The target is a NIPSNAP family protein from Pseudoxanthomonas.

Target sequence: MKQTVEIRSYNLKPGSRERFGRIAAETVMPMLVRWGTEVVRHGASEHDQDSYFLIRAYANLEDRQQRQDAFYGSDEWKLGPRESVLELIESFTSLVLELDSATIAGLRGESKQEGEEQA

Starting minibinder: EEEEEELLEELLEQIEEFEELDEEEKERLKEAVKRYFKINSKNLKKGGLLILKTADGFEITPITNKKNIEKIGHILRQANPNLKVFKLFPSSKR

The two are predicted to dock like this:
């Protein structure tokens, strides 16, 4: 069964990545999860100094649209971290694609963890 | 029209160089790219294709900007070094 996955890369203002990462890890990612979005992986991009990535999964394209509208339209987002996050971003790009469960599990970094033991 | 066919052939030639794929996988990828190209050839003229090998085949996604395709590729490999990720670009040595 395939799910919709979004890979987002943020291009951040110089010197902003540490602060962006702290806000993401401590505030935004937990908030996304509370609002029902699966955060597959996020972190500083190892290839450069100013990029940060976020990988999210949804059941399908319609689910993505609905969850994004709900989260980014919420008072919790708009009155909470929104301005602190946006002021650090110069630009971003997103790629949306369909991936199977095994590929998504591999992106989480837990391809061996399936909740089953031997036998 | 002939330019589109030449472009497609250039992309198929790049697939032959993917050392991580066996011959059957290369042929399946070529067929997937041909099908994708028939529908979406205009997107290939500006950027490239990002290709991920999945359990059941390949996911082919257009990228309009070479810089963006490189960024996404780095993210995917960072997240999973074992994920087979390929890139095809419309420009070649022709």
């Amino acid at each position: 069964m395939k799910q919709t996955v979004e890979i987002r890369s943020y291009n951040l203002k110089p010197g902003s990545r540490e602060r962006f990462g702290r806000i993401a890890a401590e505030t935004v990612m937990p908030m996304l999860v509370r609002w029902g979005t699966e955060v597959v992986r996020h972190g500083a991009s190892e290839h450069d100094q100013d990029s940060y990535f976020l990988i999210r999964a949804y059941a399908n394209l319609e689910d993505r649209q609905q969850r994004q509208d709900a989260f980014y339209g919420s008072d919790e987002w708009k009155l909470g971290p929104r301005e602190s996050v946006l002021e650090l971003i110069e630009s971003f790009t997103s790629l949306v694609l369909e991936l199977d469960s095994a590929t998504i599990a591999g992106l989480r970094g837990e391809s061996k963890q399936e909740g089953e033991e031997q036998a | 029209e002939e330019e589109e066919e030449e472009l497609l052939e250039e992309l198929l030639e790049q697939i032959e160089e993917f050392e991580e794929l066996d011959e059957e996988e290369k042929e399946r990828l070529k067929e997937a790219v041909k099908r994708y190209f028939k529908i979406n050839s205009k997107n290939l003229k500006k950027g490239g294709l990002l290709i991920l090998k999945t359990a059941d085949g390949f996911e082919i996604t257009p990228i309009t900007n070479k810089k963006n395709i490189e960024k996404i590729g780095h993210i995917l490999r960072q997240a999973n070094p074992n994920l087979k990720v390929f890139k095809l670009f419309p420009s070649s040595k022709r």

Every structure and outcome below comes from computer prediction rather than laboratory measurement.

The first mutant combines Glu59Ala and Ala79Ile. Glu59, on the binder's second strand, forms a salt bridge with target Lys2 and touches Leu99. Ala79, in the binder's third helix, hydrogen bonds through its backbone to target Arg41 and contacts Leu107. The pair is predicted to be tolerated, and the starting design remains the incumbent. The salt bridge and backbone bond disappear while Ile79 reaches target Phe53, so gains and losses may cancel.

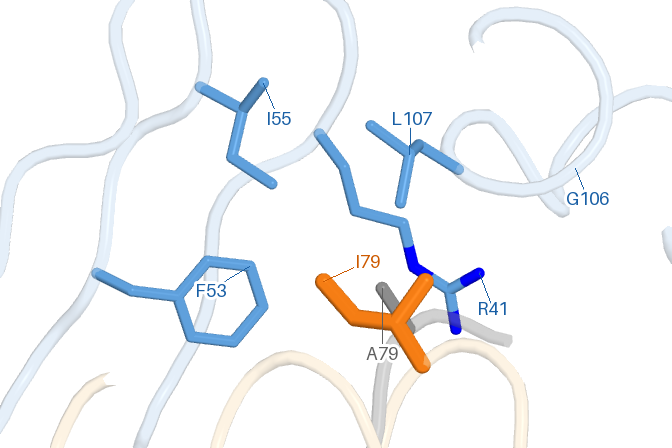
Ala79Ile near target Arg41, Phe53 and Leu107, with the old side chain gray, the new one orange and target residues blue. Throughout, dashed lines are the polar contacts of just the one model drawn; the text goes by what most predictions agree on, which may be fewer bonds.

Next come Leu52Phe and Leu76Gln. Leu52, on the first strand, rests against target Leu97, and helical Leu76 against target Ile7 and Leu107. This mutant scores far below the incumbent. It has no reliable docked arrangement. Either a bulky ring or a polar amide could disrupt these hydrophobic contacts.

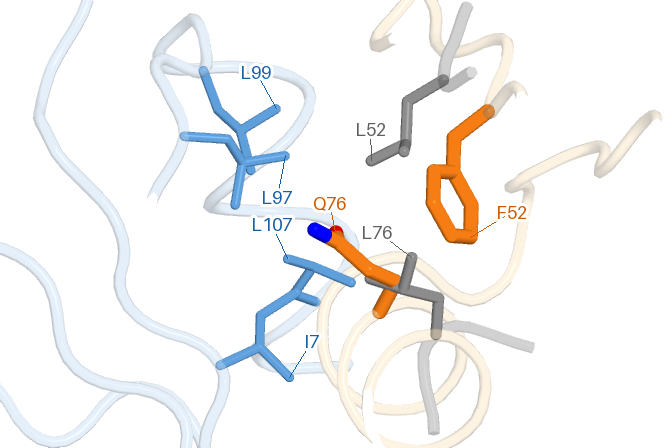
Leu76Gln and Leu52Phe overlaid on the earlier pose, with target Ile7, Leu97 and Leu107.

Ala55Met changes a loop residue that only grazes target Asp100. The calculation is indifferent to it. Met55 makes a backbone hydrogen bond to Asp100 and touches target Ala102, but these additions apparently count for little.

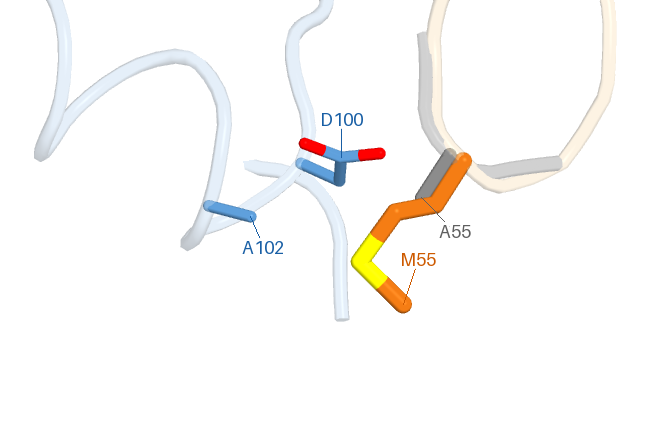
Ala55Met beside target Asp100 and Ala102.

Gln78Leu replaces a helix residue that hydrogen bonds to the backbone of target Ala44 and Glu46. It is predicted to bind worse. Leucine finds target Phe53 instead, which probably cannot repay the loss of the amide's bonds to the target loop.

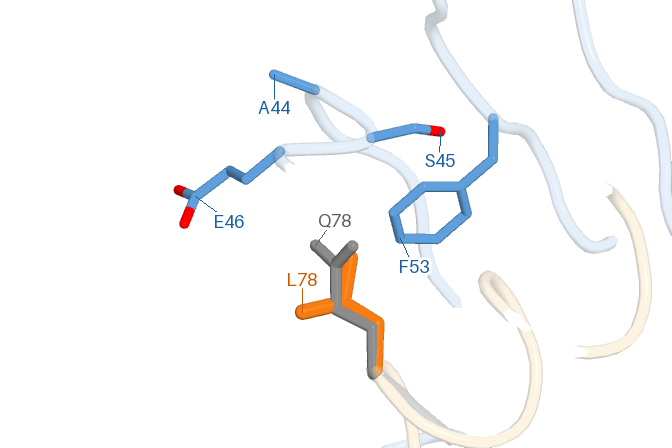
Gln78Leu with target Ala44, Glu46 and Phe53.

Gln78Leu then appears alongside Thr54Tyr, at a loop position that brushes target Asp100 and Thr103. The combination is predicted to be severely damaging. The binder's placement becomes uncertain. Since Gln78Leu alone costs less, the large tyrosine probably adds trouble, though no contacts show how.

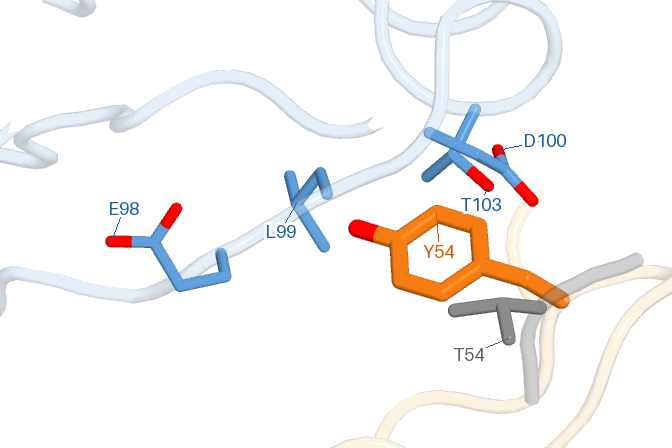
Thr54Tyr overlaid on the earlier pose, near target Asp100 and Thr103.

Asn80Ala trims a loop residue lying against target Gly106. It scores level with the incumbent. Ala80 touches target Leu107, binder Leu76 loses that contact, and binder Leu83 meets target Thr103. The amide seems dispensable.

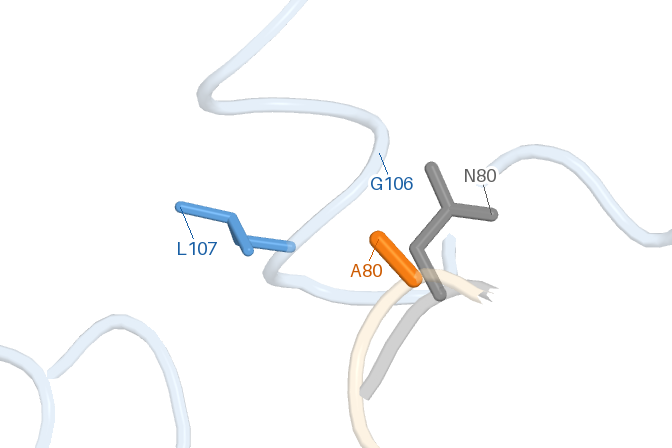
Asn80Ala next to target Gly106 and Leu107.

Asn68Asp alters a residue of the third helix that contacts target Thr93. It is predicted to stabilize the complex and becomes the incumbent. Asp68 keeps the contact and adds a hydrogen bond, plausibly because a carboxylate is a good acceptor for threonine's hydroxyl.

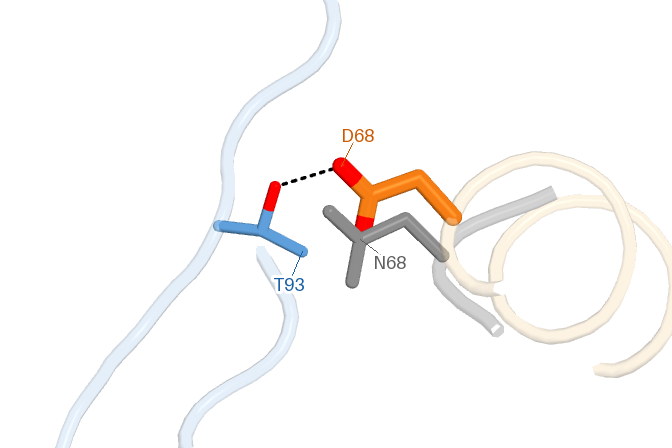
Asn68Asp with target Thr93.

Thr61Asp puts the same side chain on the second strand, where threonine sits against target Leu95. The calculation disfavors it. Asp61 contacts target Leu97 instead. A charge among leucines is probably costly, and aspartate also suits strands less well than threonine.

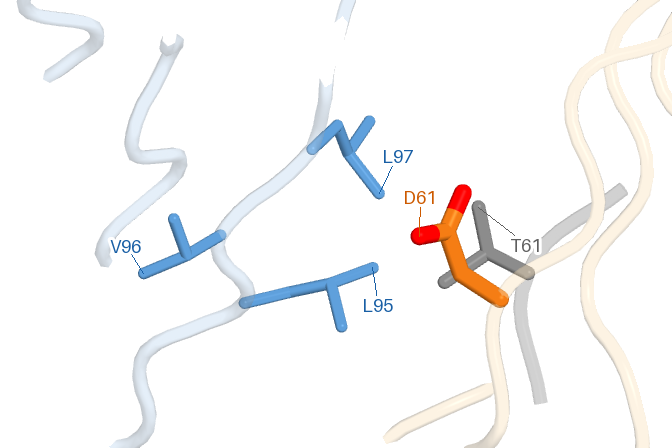
Thr61Asp beside target Leu95, Val96 and Leu97.

Leu52Ile is paired with Gln78Ser. In the current incumbent, Leu52 only skims target Leu99 and Thr103, while Gln78 still bonds to the backbone of target Ala44 and Glu46. The mutant is predicted to bind worse. Ile52 remains marginal, and Ser78 loses the loop bonds, probably because it is too short.

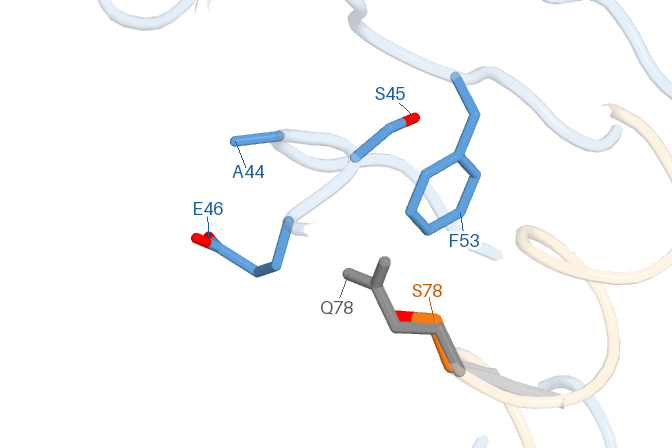
Gln78Ser with target Ala44, Ser45, Glu46 and Phe53.

Another mutant joins Gln78Ser, again replacing that loop-binding amide, with Leu7Glu, in the first helix and without lasting target contact. It scores far below the incumbent. Neither new residue holds on to the target. Beyond the lost loop bonds, Glu7 might disturb the binder's own fold, but the contacts cannot establish that.

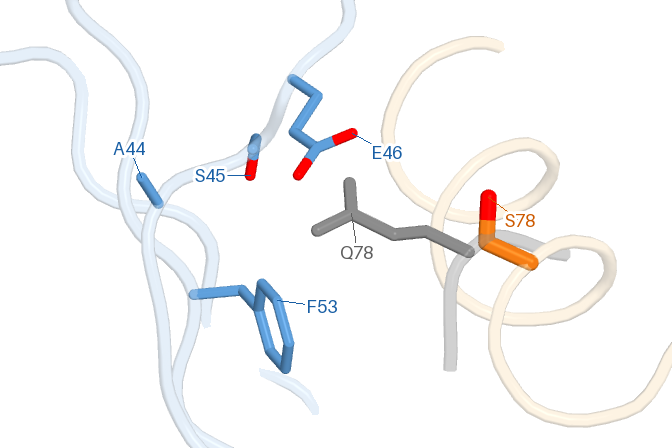
Gln78Ser, from the mutant also carrying Leu7Glu, near target Ala44 and Glu46.

Ile63Phe and Lys71His change a strand residue touching target Leu95 and a helix residue touching target Ser9. Together they are predicted to be tolerated, leaving the incumbent in place. Phe63 has no persistent target contact, while His71 hydrogen bonds to target His47. Either the effects offset each other or neither matters much.

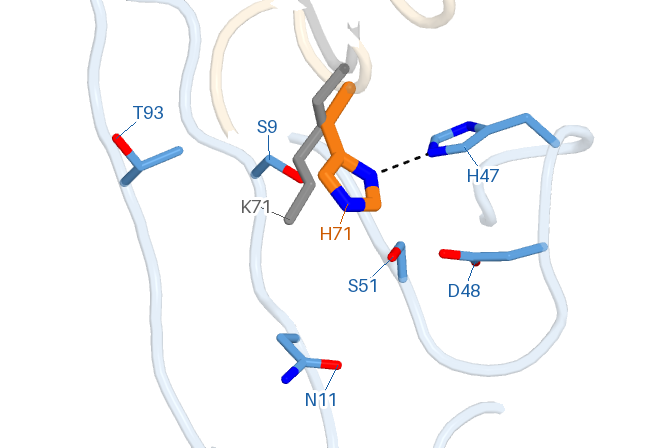
Lys71His with target Ser9 and His47.

Leu52Ile is now tested alone, at its light contact with target Leu99 and Thr103. The calculation shows no real preference. Ile52 settles against Leu99, so a similar aliphatic side chain seems to serve equally well. This points to Gln78Ser as the liability in their earlier pairing.

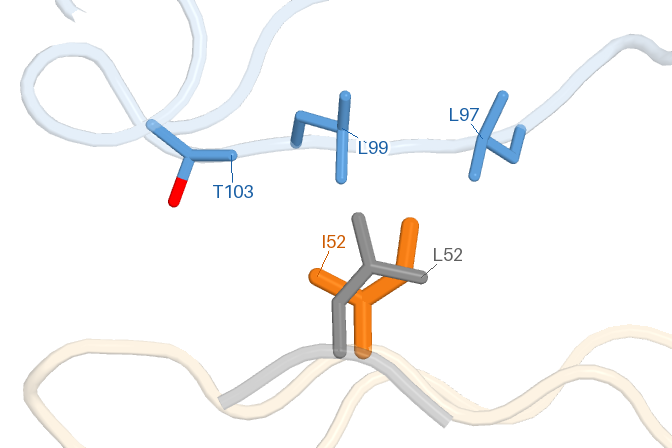
Leu52Ile among target Leu97, Leu99 and Thr103.

Ile63Ser shrinks the strand residue resting on target Leu95. It is predicted to be advantageous and is carried forward. Ser63 hardly reaches Leu95, and binder Leu50 takes up that contact. A small residue may let the neighbors settle more closely, although the contacts explain the gain only weakly.

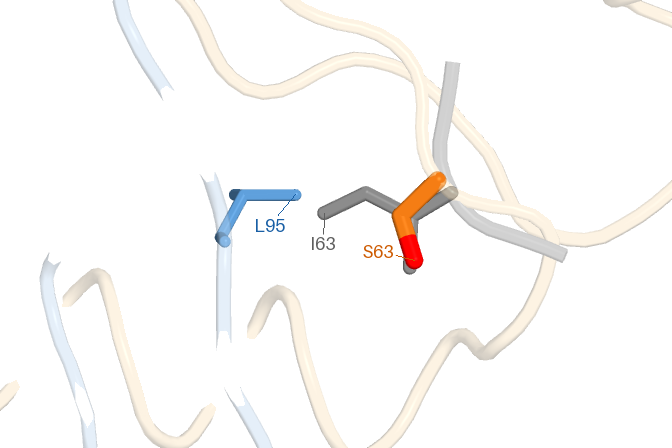
Ile63Ser next to target Leu95.

Glu59Thr and Pro62Ser both fall on the second strand. Glu59 has its salt bridge to target Lys2 and touches Glu98 and Leu99, while Pro62 grazes target Leu95. The mutant scores above the incumbent and replaces it. Thr59 hydrogen bonds to the backbone of target Glu98, binder Thr61 to that of target Val96, and the backbone of binder Ala55 to target Asp100. Binder Leu83 gains target Leu107, while binder Leu50 leaves target Leu95. Threonine favors strands, and replacing proline restores a backbone NH, so better strand pairing is plausible. Neither mutation can be credited separately.

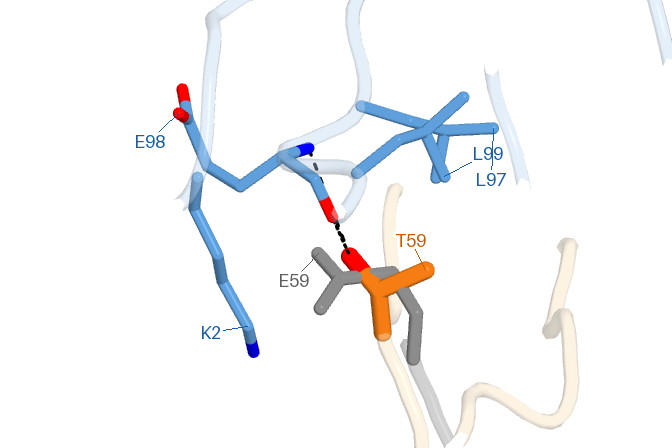
Glu59Thr with target Lys2, Glu98 and Leu99.

Asp68Met replaces the carboxylate bonded to target Thr93. It is predicted to destabilize the complex. Methionine touches target Thr93 and Leu95 but loses the hydrogen bond, and binder Leu83 slips off target Leu107. As the comparison with asparagine suggested, that bond seems to be what this position contributes.

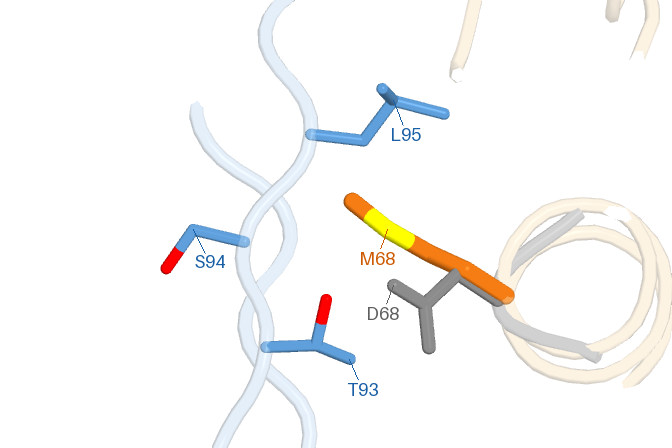
Asp68Met beside target Thr93 and Leu95.

Thr59Asn changes the residue bonded to the backbone of target Glu98. It scores below the incumbent. Asn59 keeps that bond and touches target Leu99, but binder Ala55 and Thr61 lose their hydrogen bonds and binder Leu52 leaves target Leu97. Threonine's branched shape may hold the strand in better alignment.

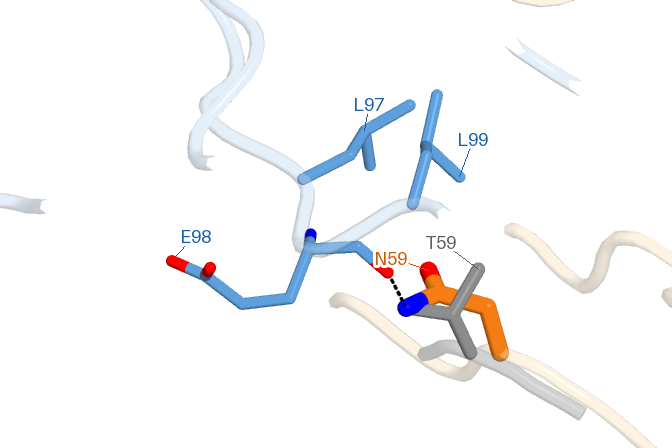
Thr59Asn with target Leu97, Glu98 and Leu99.

Ala79Arg enlarges the helix residue whose backbone bonds to target Arg41. It is strongly disfavored by the calculation. Arg79 presses against target Arg41 and Phe53, the backbone bond disappears, and binder Ile75 loses target Ile7. Isoleucine was tolerated here in a double mutant, so repulsion between the arginines is a likelier cause than bulk alone.

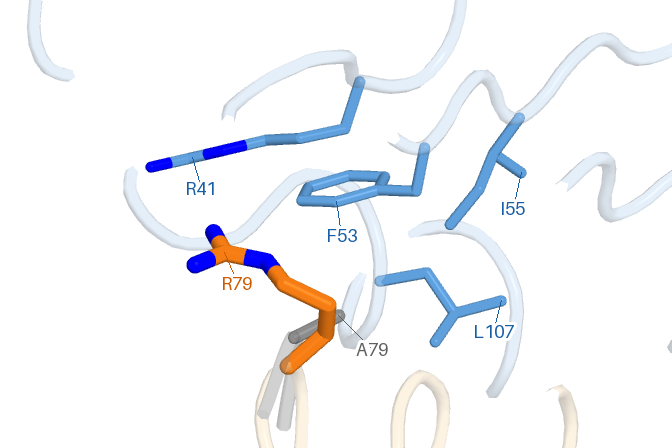
Ala79Arg near target Arg41, Phe53 and Leu107.

Leu50His comes with Ile72Val. Leu50, on the first strand, lightly touches target Leu95 and Leu97, while helical Ile72 sits against target Ile7 and Leu95. The mutant is predicted to bind much worse. Val72 retains those partners, His50 contacts Leu95, and binder Leu52 loses target Leu97. A polar ring and a shorter side chain could each weaken this hydrophobic patch, but their effects are not separated.

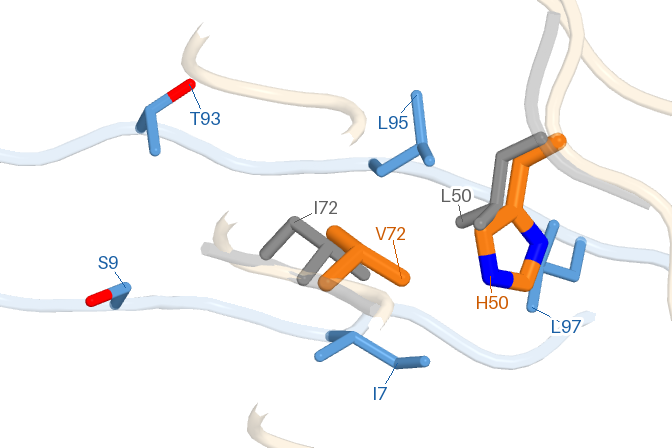
Ile72Val and Leu50His with target Ile7, Leu95 and Leu97.

The best design overall carries Glu59Thr, Pro62Ser, Ile63Ser and Asn68Asp. It scores far above the start, and its interface is predicted with confidence.

Final sequence: EEEEEELLEELLEQIEEFEELDEEEKERLKEAVKRYFKINSKNLKKGGLLILKTADGFTITSSTNKKDIEKIGHILRQANPNLKVFKLFPSSKR

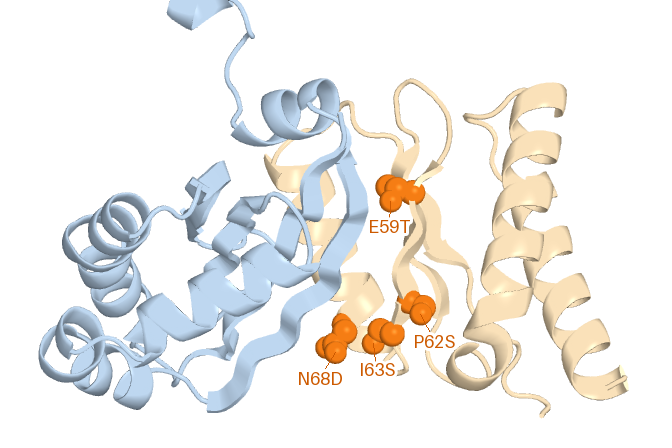
The final complex, with the target pale blue, the binder pale orange and side chains that differ from the start as orange spheres.

The predictions favor a binder that covers the target's Ile7, Phe53, Leu95, Leu97 and Leu107 with aliphatic side chains. Binder Leu52, Ile72, Ile75, Leu76 and Leu83 do this, though isoleucine also serves at 52 and the evidence for the others comes from contacts or paired mutations. Around that patch, the calculation prefers well-placed hydrogen bonds: Asp68 to target Thr93, Gln78 to the backbone of target Ala44 and Glu46, and Thr59 and Thr61 to the backbone of target Glu98 and Val96. Small serine is favored at binder position 63, and serine at 62 accompanies the improved strand contacts.

The predictions argue against a positive charge at binder position 79 beside target Arg41, aspartate at 61 among the target's leucines, and asparagine at 59. They also disfavor shortening Gln78, or trading its hydrogen bonds or that of Asp68 for hydrophobic contact.